# A nanobody against the chaperone SycN

## The starting design

The target was SycN, a type III secretion chaperone from Gammaproteobacteria, and the binder was a 118-residue nanobody (VHH).

Target sequence: MGIELVLDELAYLWGIPLSLEKGAIQIIGKDGSEWFLECPDDSGLLTIHTSLGLRPETVKEYQYWLSLNTNRSKLSFSWVGLQKGIVCLGVSLPSEFLDATLLSNLFDNLYELRENLIQH

Starting nanobody: EVQLQESGGGLVQAGGSLRLSCAASGSIFSIYLMGWYRQAPGKQREVVAVIFANGLTLYVDSVKGRFTISRDNAKNTVYLQMNSLKPEDTAVYYCNVDLFGGPLRNEWGKGTLVTVSS

Backbone model:
Amino acid sequence: MGIELVLDELAYLWGIPLSLEKGAIQIIGKDGSEWFLECPDDSGLLTIHTSLGLRPETVKEYQYWLSLNTNRSKLSFSWVGLQKGIVCLGVSLPSEFLDATLLSNLFDNLYELRENLIQH
Amino acid sequence: EVQLQESGGGLVQAGGSLRLSCAASGSIFSIYLMGWYRQAPGKQREVVAVIFANGLTLYVDSVKGRFTISRDNAKNTVYLQMNSLKPEDTAVYYCNVDLFGGPLRNEWGKGTLVTVSS
Repeated sequence: MGIELVLDELAYLWGIPLSLEKGAIQIIGKDGSEWFLECPDDSGLLTIHTSLGLRPETVKEYQYWLSLNTNRSKLSFSWVGLQKGIVCLGVSLPSEFLDATLLSNLFDNLYELRENLIQH
Repeated sequence: EVQLQESGGGLVQAGGSLRLSCAASGSIFSIYLMGWYRQAPGKQREVVAVIFANGLTLYVDSVKGRFTISRDNAKNTVYLQMNSLKPEDTAVYYCNVDLFGGPLRNEWGKGTLVTVSS
């Protein structure tokens, strides 16, 4: 039920330790990709996000990335945003809907989408 | 700035139906997630159902098969069709939205009371 139990179960499935530190976990993928799982103390949304390492510089580039948020066939239930000028990909939802299986699937889906978006 | 206006609550007999609506207005660029939450007397507010921008929905187990969340993106409105209502569904129901494009913002409605009599 609680997010701590879900994270314990996921840590067992993945075979790595997962623990919240100040409401967040950083995970480094085998390819060096950086992942963040954020769960604020209050009843906020749990968010999984990753940097694409891309910095838009022109209006056309900004429009391309932000317009993806209306392309549901491409993003499904993910979002694209900017963090300190760098393109980020993520998903957010209430933690009450999560179990370890769903959380693992969300990471897998985001990883595949990230690879597709980087390769264009 | 976003304003939420909820409607549709009321008193209904067990087994009955109600449809809640929540319209979002103001400076809205895009809405990522819309949802319904409820708070029964003496309990914490809990999520009931959410709907993503792509139309994907999630429900808590206690309402699956009885409640349906939907959204009208042209009107920035979320609905909750509540069928087969039970006394344990009695609560104040709150609308919530999350927006794209910056730090996510939780905007809450003032709530609408649903009372289900046995």

Residues are numbered sequentially along each chain, not by an antibody scheme. All structures and binding outcomes here were predicted from models, not measured.

The nanobody's framework residues Val47 and Val60, with Val50 and Leu58 of CDR2, gathered around the target's helical Phe97. Phe52, Asn54 and Leu56 of CDR2 met the target's loop residue Phe77, and Tyr32 of CDR1 lay between that loop and the nearby strands. In CDR3, Asp98 touched the target's Leu45, while Phe100 reached its Asn69 and Trp79.

Each design was built on and compared with the working design, the best one up to that point.

## CDR2 and the target's Phe97

Mutating the nanobody's tyrosine 59 to tryptophan gave a large predicted loss. Tyr59 had only grazed the target's Phe97, and with Trp59 the model could not place the nanobody reliably. So faint a contact does not explain the loss, though the larger ring may have disturbed neighbouring residues. The mutation was dropped.

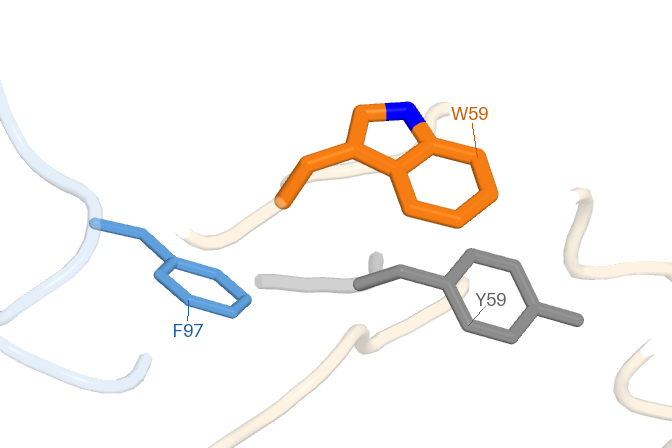
Tyrosine 59 to tryptophan beside the target's Phe97, with the old side chain in gray, the new one in orange and the target's residues in blue. The close-ups each come from a single predicted structure, whose polar contacts are dashed; the discussion ignores those that don't recur across predictions.

With leucine 58 to histidine, the nanobody was predicted to bind far worse. Leu58 had rested against the target's Phe97, whereas the mutant had no dependable binding position. A flat, polar imidazole was probably a poor substitute for leucine against that nonpolar ring, and leucine stayed.

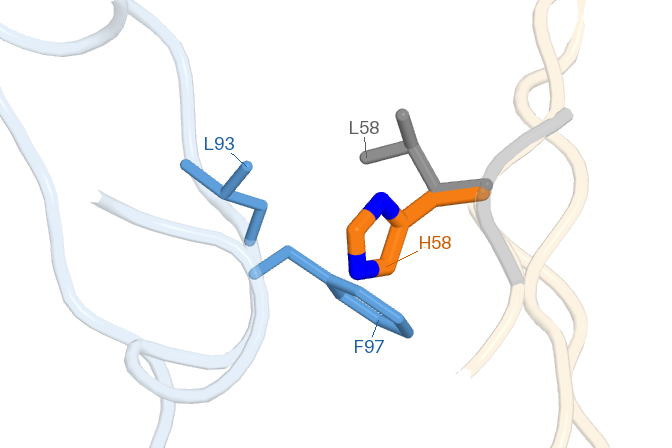
Leucine 58 to histidine, laid onto the earlier design's pose, with the target's Leu93 and Phe97.

A design pairing leucine 58 to valine with phenylalanine 100 to leucine was much less likely to bind, by the model. The original residues had touched the target at Phe97 and at Asn69 and Trp79, respectively, and the mutant's placement was uncertain. Both side chains became smaller, but this design could not show which mattered. Neither mutation was kept.

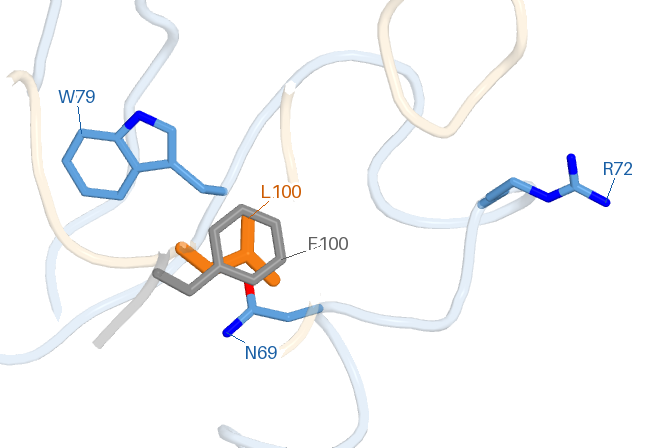
Phenylalanine 100 to leucine, with the target's Asn69, Arg72 and Trp79.

Leucine 58 to isoleucine brought a large predicted loss and was discarded. The contact with the target's Phe97 gave way to a complex the model could not settle. Isoleucine matches leucine in size and hydrophobicity but branches closer to the backbone, which suggested that shape mattered here.

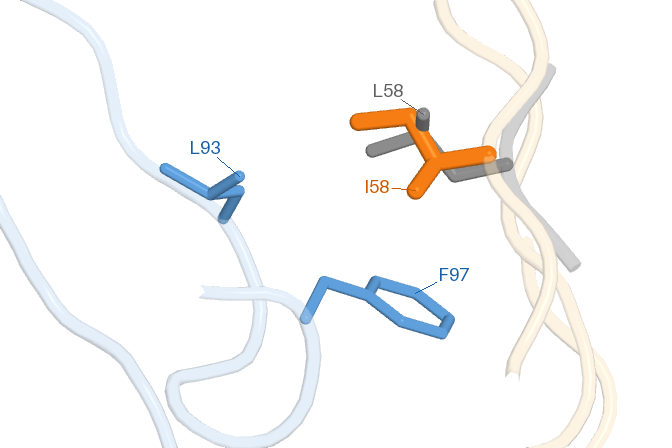
Leucine 58 to isoleucine, with the target's Leu93 and Phe97.

## CDR1 and CDR2 across the central face

The design with tyrosine 32 to glutamine was predicted to bind far worse. Tyr32 had hydrogen-bonded to the backbone of the target's Phe77 and Ser92 while lying against those residues, Ser78 and Trp79. No trustworthy placement emerged with glutamine, which can form hydrogen bonds but lacks the broad ring that presumably held the polar group in position. Tyrosine was retained.

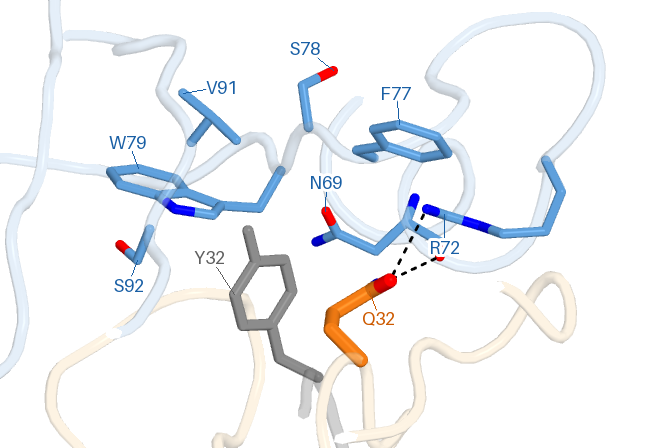
Tyrosine 32 to glutamine, with target residues including Phe77, Ser78, Trp79 and Ser92.

For tyrosine 32 to aspartate, the predicted loss was large, and the complex was again unresolved. Aspartate was probably too short to reach the backbone groups that tyrosine had bonded to, and it would have put a charge beside the target's aromatic Phe77 and Trp79. It was not adopted.

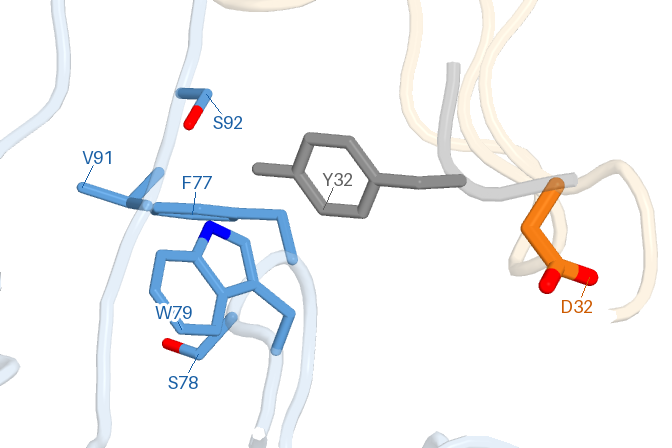
Tyrosine 32 to aspartate, laid onto the earlier design's pose, with the target's Phe77, Ser78, Trp79, Val91 and Ser92.

Changing leucine 58 to lysine made binding much less likely, by the model, which found no convincing arrangement of the chains. Lysine has a long hydrocarbon stem, but its charged tip and unbranched shape probably suited the target's Phe97 poorly. The starting sequence remained the working design.

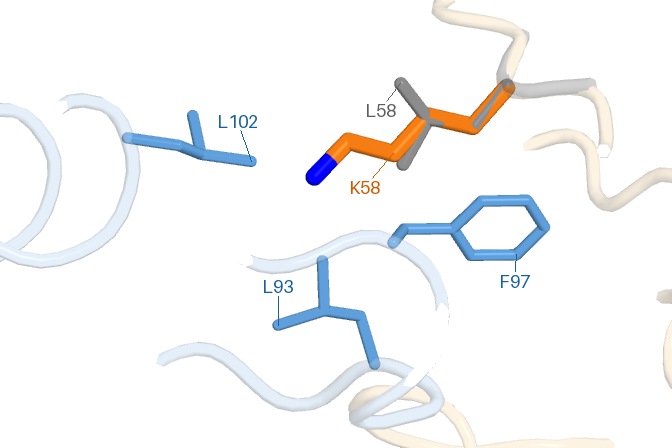
Leucine 58 to lysine, laid onto the earlier design's pose, with the target's Leu93, Phe97 and Leu102.

## The rings around the target's Asn69 and Phe77

The design with phenylalanine 100 to tyrosine was predicted to bind better. Phe100 had touched the target's Asn69 and Trp79; in this model Tyr100 held only Asn69, and the nanobody's Ala53 gained a contact with the target's Arg72. The added hydroxyl may have suited the polar surroundings of Asn69, although no new hydrogen bond appeared at this stage. This became the working design.

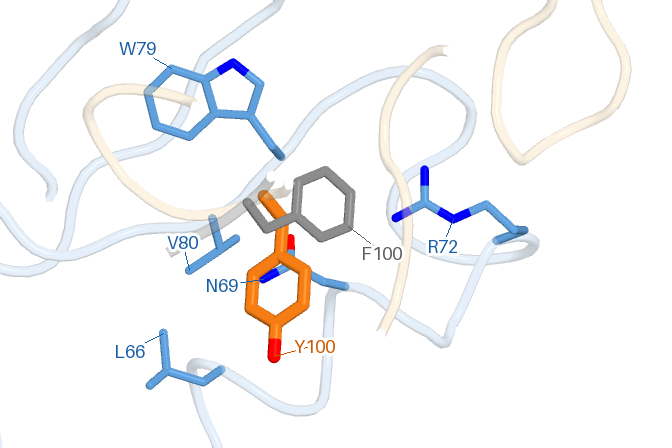
Phenylalanine 100 to tyrosine, with target residues including Asn69, Arg72 and Trp79.

Phenylalanine 52 to leucine resulted in a predicted loss. Leu52 kept the contact with the target's Phe77 and added Leu93, but the nanobody's Asn54 lost a hydrogen bond to the target's Ser76. The ring may have been holding CDR2 in register against that loop, and it stayed in the working design.

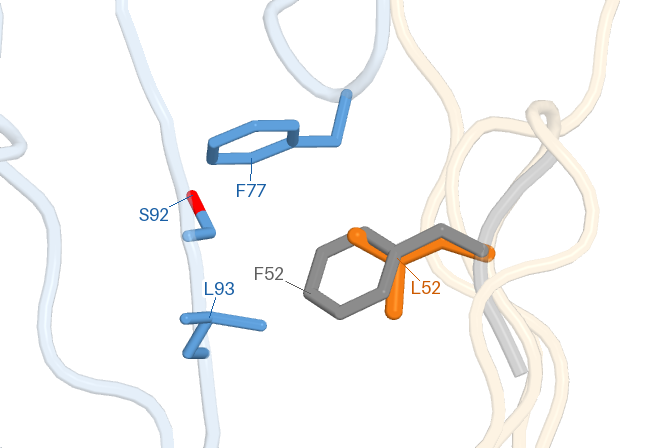
Phenylalanine 52 to leucine, with the target's Phe77, Ser92 and Leu93.

With tyrosine 32 to isoleucine, the nanobody was predicted to bind far worse and could not be positioned with confidence. Isoleucine offered neither a ring to lie against the target's Trp79 nor a hydroxyl for the backbone of Phe77 and Ser92. Since polar, charged and aliphatic replacements had all fared badly, the site seemed to need tyrosine's combination of features. The mutation was set aside.

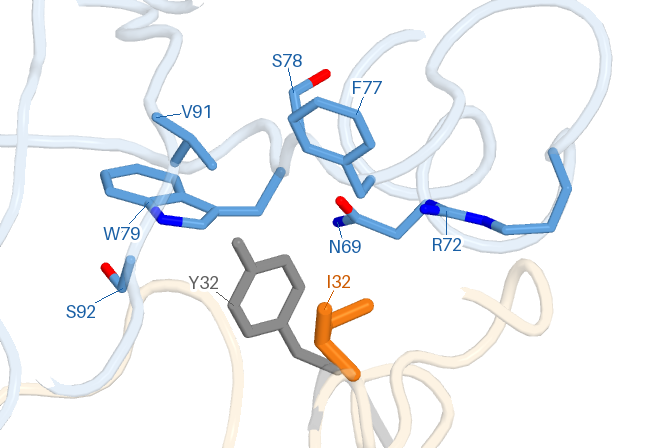
Tyrosine 32 to isoleucine, laid onto the earlier design's pose, with target residues including Phe77, Ser78, Trp79 and Ser92.

## CDR3 on the target's strands, and CDR2 at Phe97

Together, aspartate 98 to valine and asparagine 106 to glutamine gave a predicted gain. Val98 touched the target's Leu45, as Asp98 had, and Gln106 also reached Leu45, where Asn106 had made no stable contact. Removing a charge beside leucine could have helped, as could the longer reach of glutamine, but their effects were not separated. Both entered the working design.

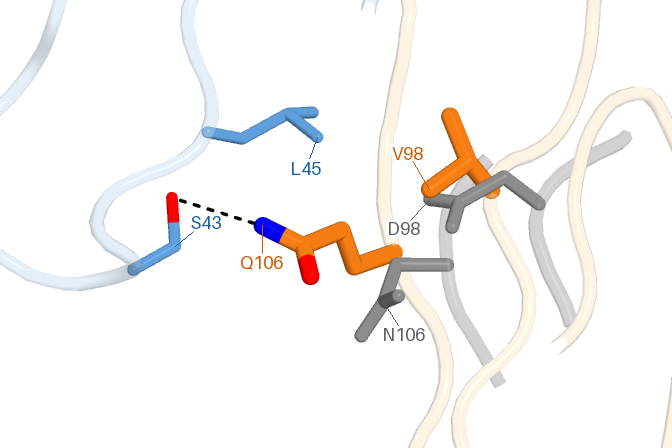
Aspartate 98 to valine and asparagine 106 to glutamine, with the target's Ser43 and Leu45.

Leucine 58 to valine, made on its own, left the nanobody much less likely to bind, by the model. Where leucine had met the target's Phe97, the shorter valine produced no reliable complex, perhaps because of its reach or its branching near the backbone. The mutation was dropped. It might have been enough to account for the earlier paired loss, though the background had since changed.

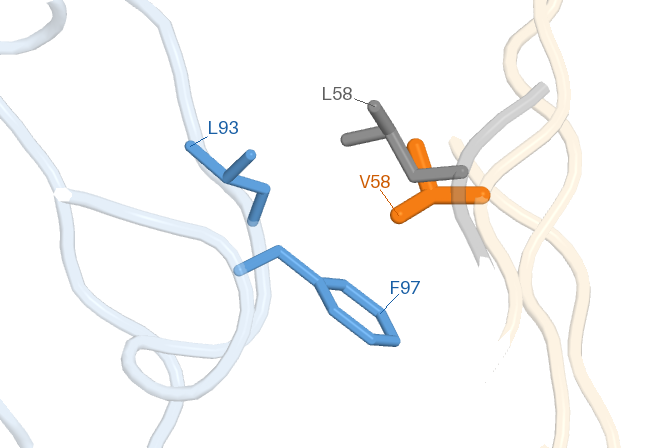
Leucine 58 to valine, with the target's Leu93 and Phe97.

Combining tyrosine 100 to methionine with glycine 102 to leucine left predicted binding about the same. Met100 touched the target's Asn69 and Trp79, as Tyr100 by then did. Gly102 had only brushed the target's Leu82, whereas the new leucine reached His49, Trp79, Gln83 and Cys88. Meanwhile, the nanobody's Leu104 lost its contact with Trp79. Gains and losses may have cancelled, and neither mutation was carried forward.

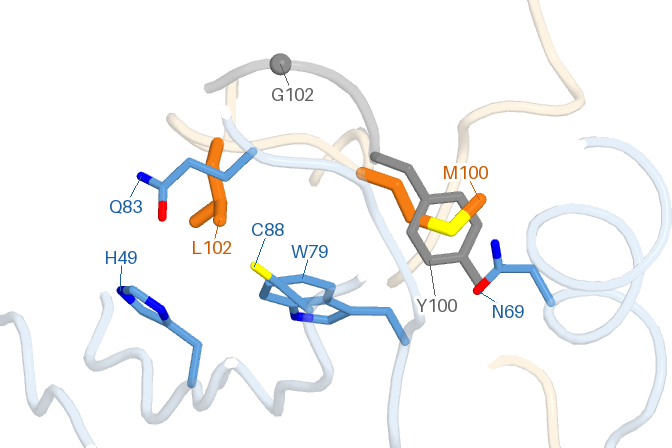
Glycine 102 to leucine and tyrosine 100 to methionine, with the old binder laid onto the new pose beside the target's His49, Asn69, Trp79, Gln83 and Cys88.

The design with valine 98 to phenylalanine was predicted to bind worse. Phe98 kept the target's Leu45 and added Ser92, but the nanobody's Leu104 came away from Trp79 and its Gln106 from Leu45. The bulky ring probably displaced the rest of CDR3, so valine remained.

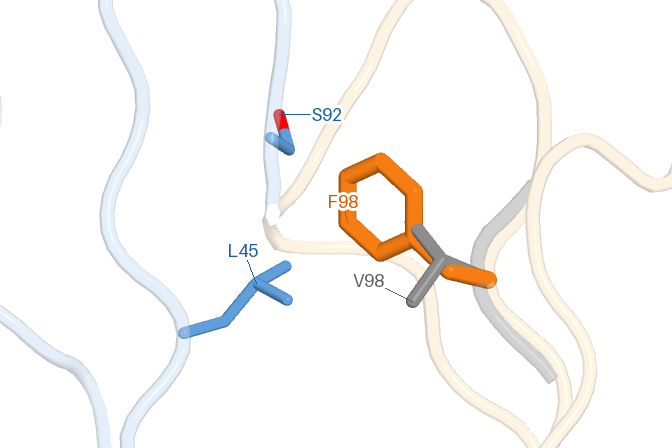
Valine 98 to phenylalanine, with the target's Leu45 and Ser92.

In this background, leucine 58 to isoleucine produced a predicted loss, milder than before. Ile58 still met the target's Phe97, but the nanobody's Val60 no longer did. Leucine's shape apparently let both side chains fit around the ring, and leucine was kept.

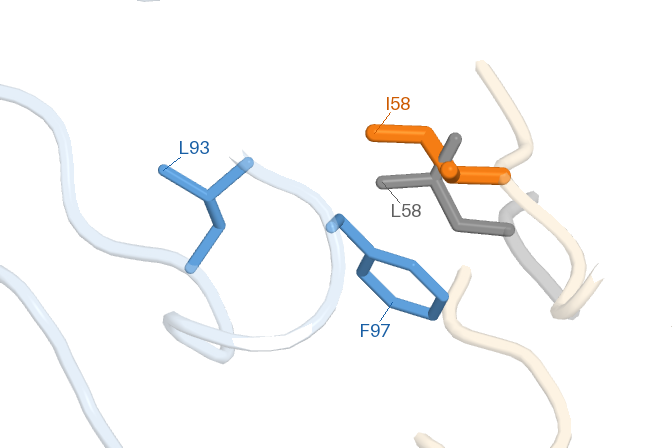
Leucine 58 to isoleucine in the updated working design, with the target's Leu93 and Phe97.

Mutating glycine 102 to proline made the nanobody more likely to bind, by the model. In place of glycine's faint touch on the target's Leu82, proline lay against Trp79, Gly81, Leu82, Gln83 and Cys88. Its compact ring seemed to fit this strand surface without costing other contacts, and it may also have stiffened CDR3. Proline joined the working design.

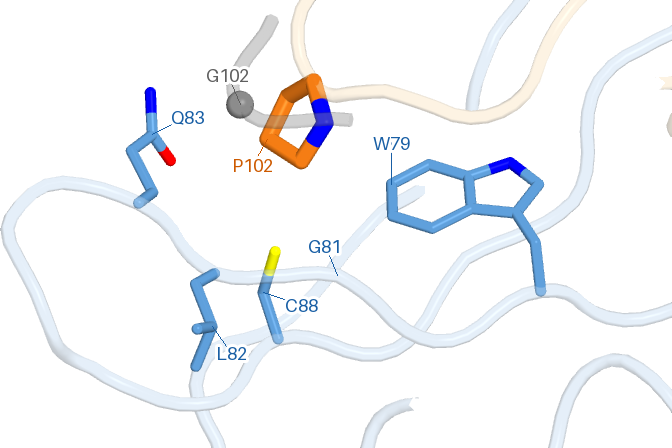
Glycine 102 to proline, with the target's Trp79, Gly81, Leu82, Gln83 and Cys88.

Leucine 104 to methionine yielded a predicted gain and was kept. Met104 preserved leucine's contact with the target's Trp79 and extended to Ser92, although the nanobody's Gln106 left the target's Leu45. The longer, more flexible side chain probably followed the strand surface more closely.

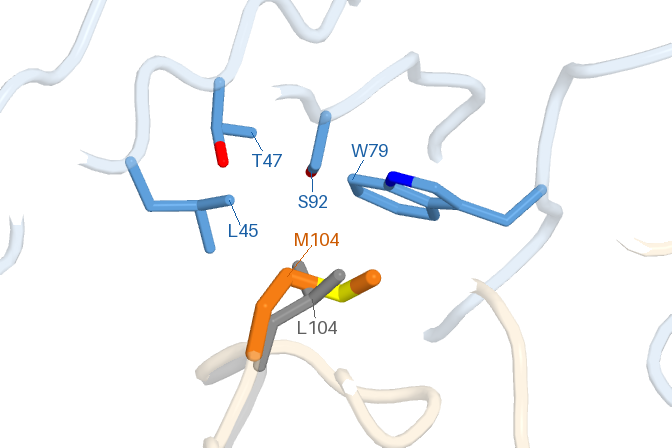
Leucine 104 to methionine, with the target's Leu45, Thr47, Trp79 and Ser92.

## The resulting complex

The best design overall carried Val98, Tyr100, Pro102, Met104 and Gln106, all in CDR3. It was predicted to bind far better than the start, with a confidently modelled interface. In that model, Tyr100 hydrogen-bonded to the backbone of the target's Asn69, and Gln106 to that of Ser43.

Final nanobody: EVQLQESGGGLVQAGGSLRLSCAASGSIFSIYLMGWYRQAPGKQREVVAVIFANGLTLYVDSVKGRFTISRDNAKNTVYLQMNSLKPEDTAVYYCNVVLYGPPMRQEWGKGTLVTVSS

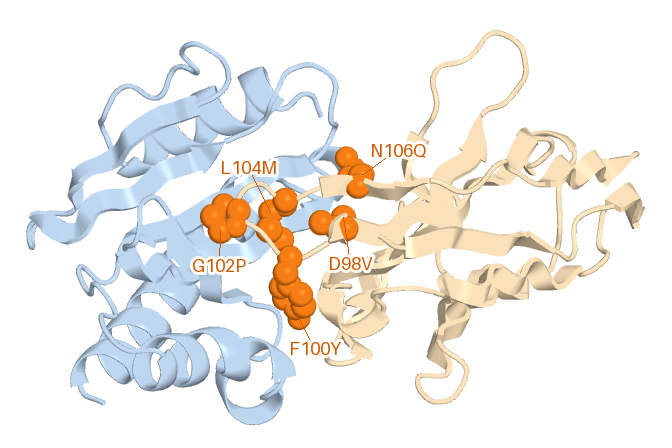
The whole final complex, with the target in pale blue, the nanobody in pale orange and the side chains that differ from the start as orange spheres.

## What SycN wants from a binder

Around the target's Phe97, the predictions favored a closely fitted nonpolar cluster, with leucine specifically at nanobody position 58. At the target's Phe77 and Ser92, they favored Tyr32, with its ring and backbone hydrogen bonds, and an aromatic Phe52 on Phe77.

In CDR3, they favored tyrosine over phenylalanine at 100 beside the target's Asn69, and compact proline at 102 and flexible methionine at 104 against its Trp79. Near the target's Leu45, the preference was for small, nonpolar Val98, whose gain was seen only together with Gln106.

The predictions argued against replacing the nanobody's Tyr32 or Phe52, putting polar, charged or beta-branched residues at 58, and adding bulk at 59 or 98. A side chain that reached more of the target was predicted to bind worse when it cost its neighbours their hold, as at 52 and 98.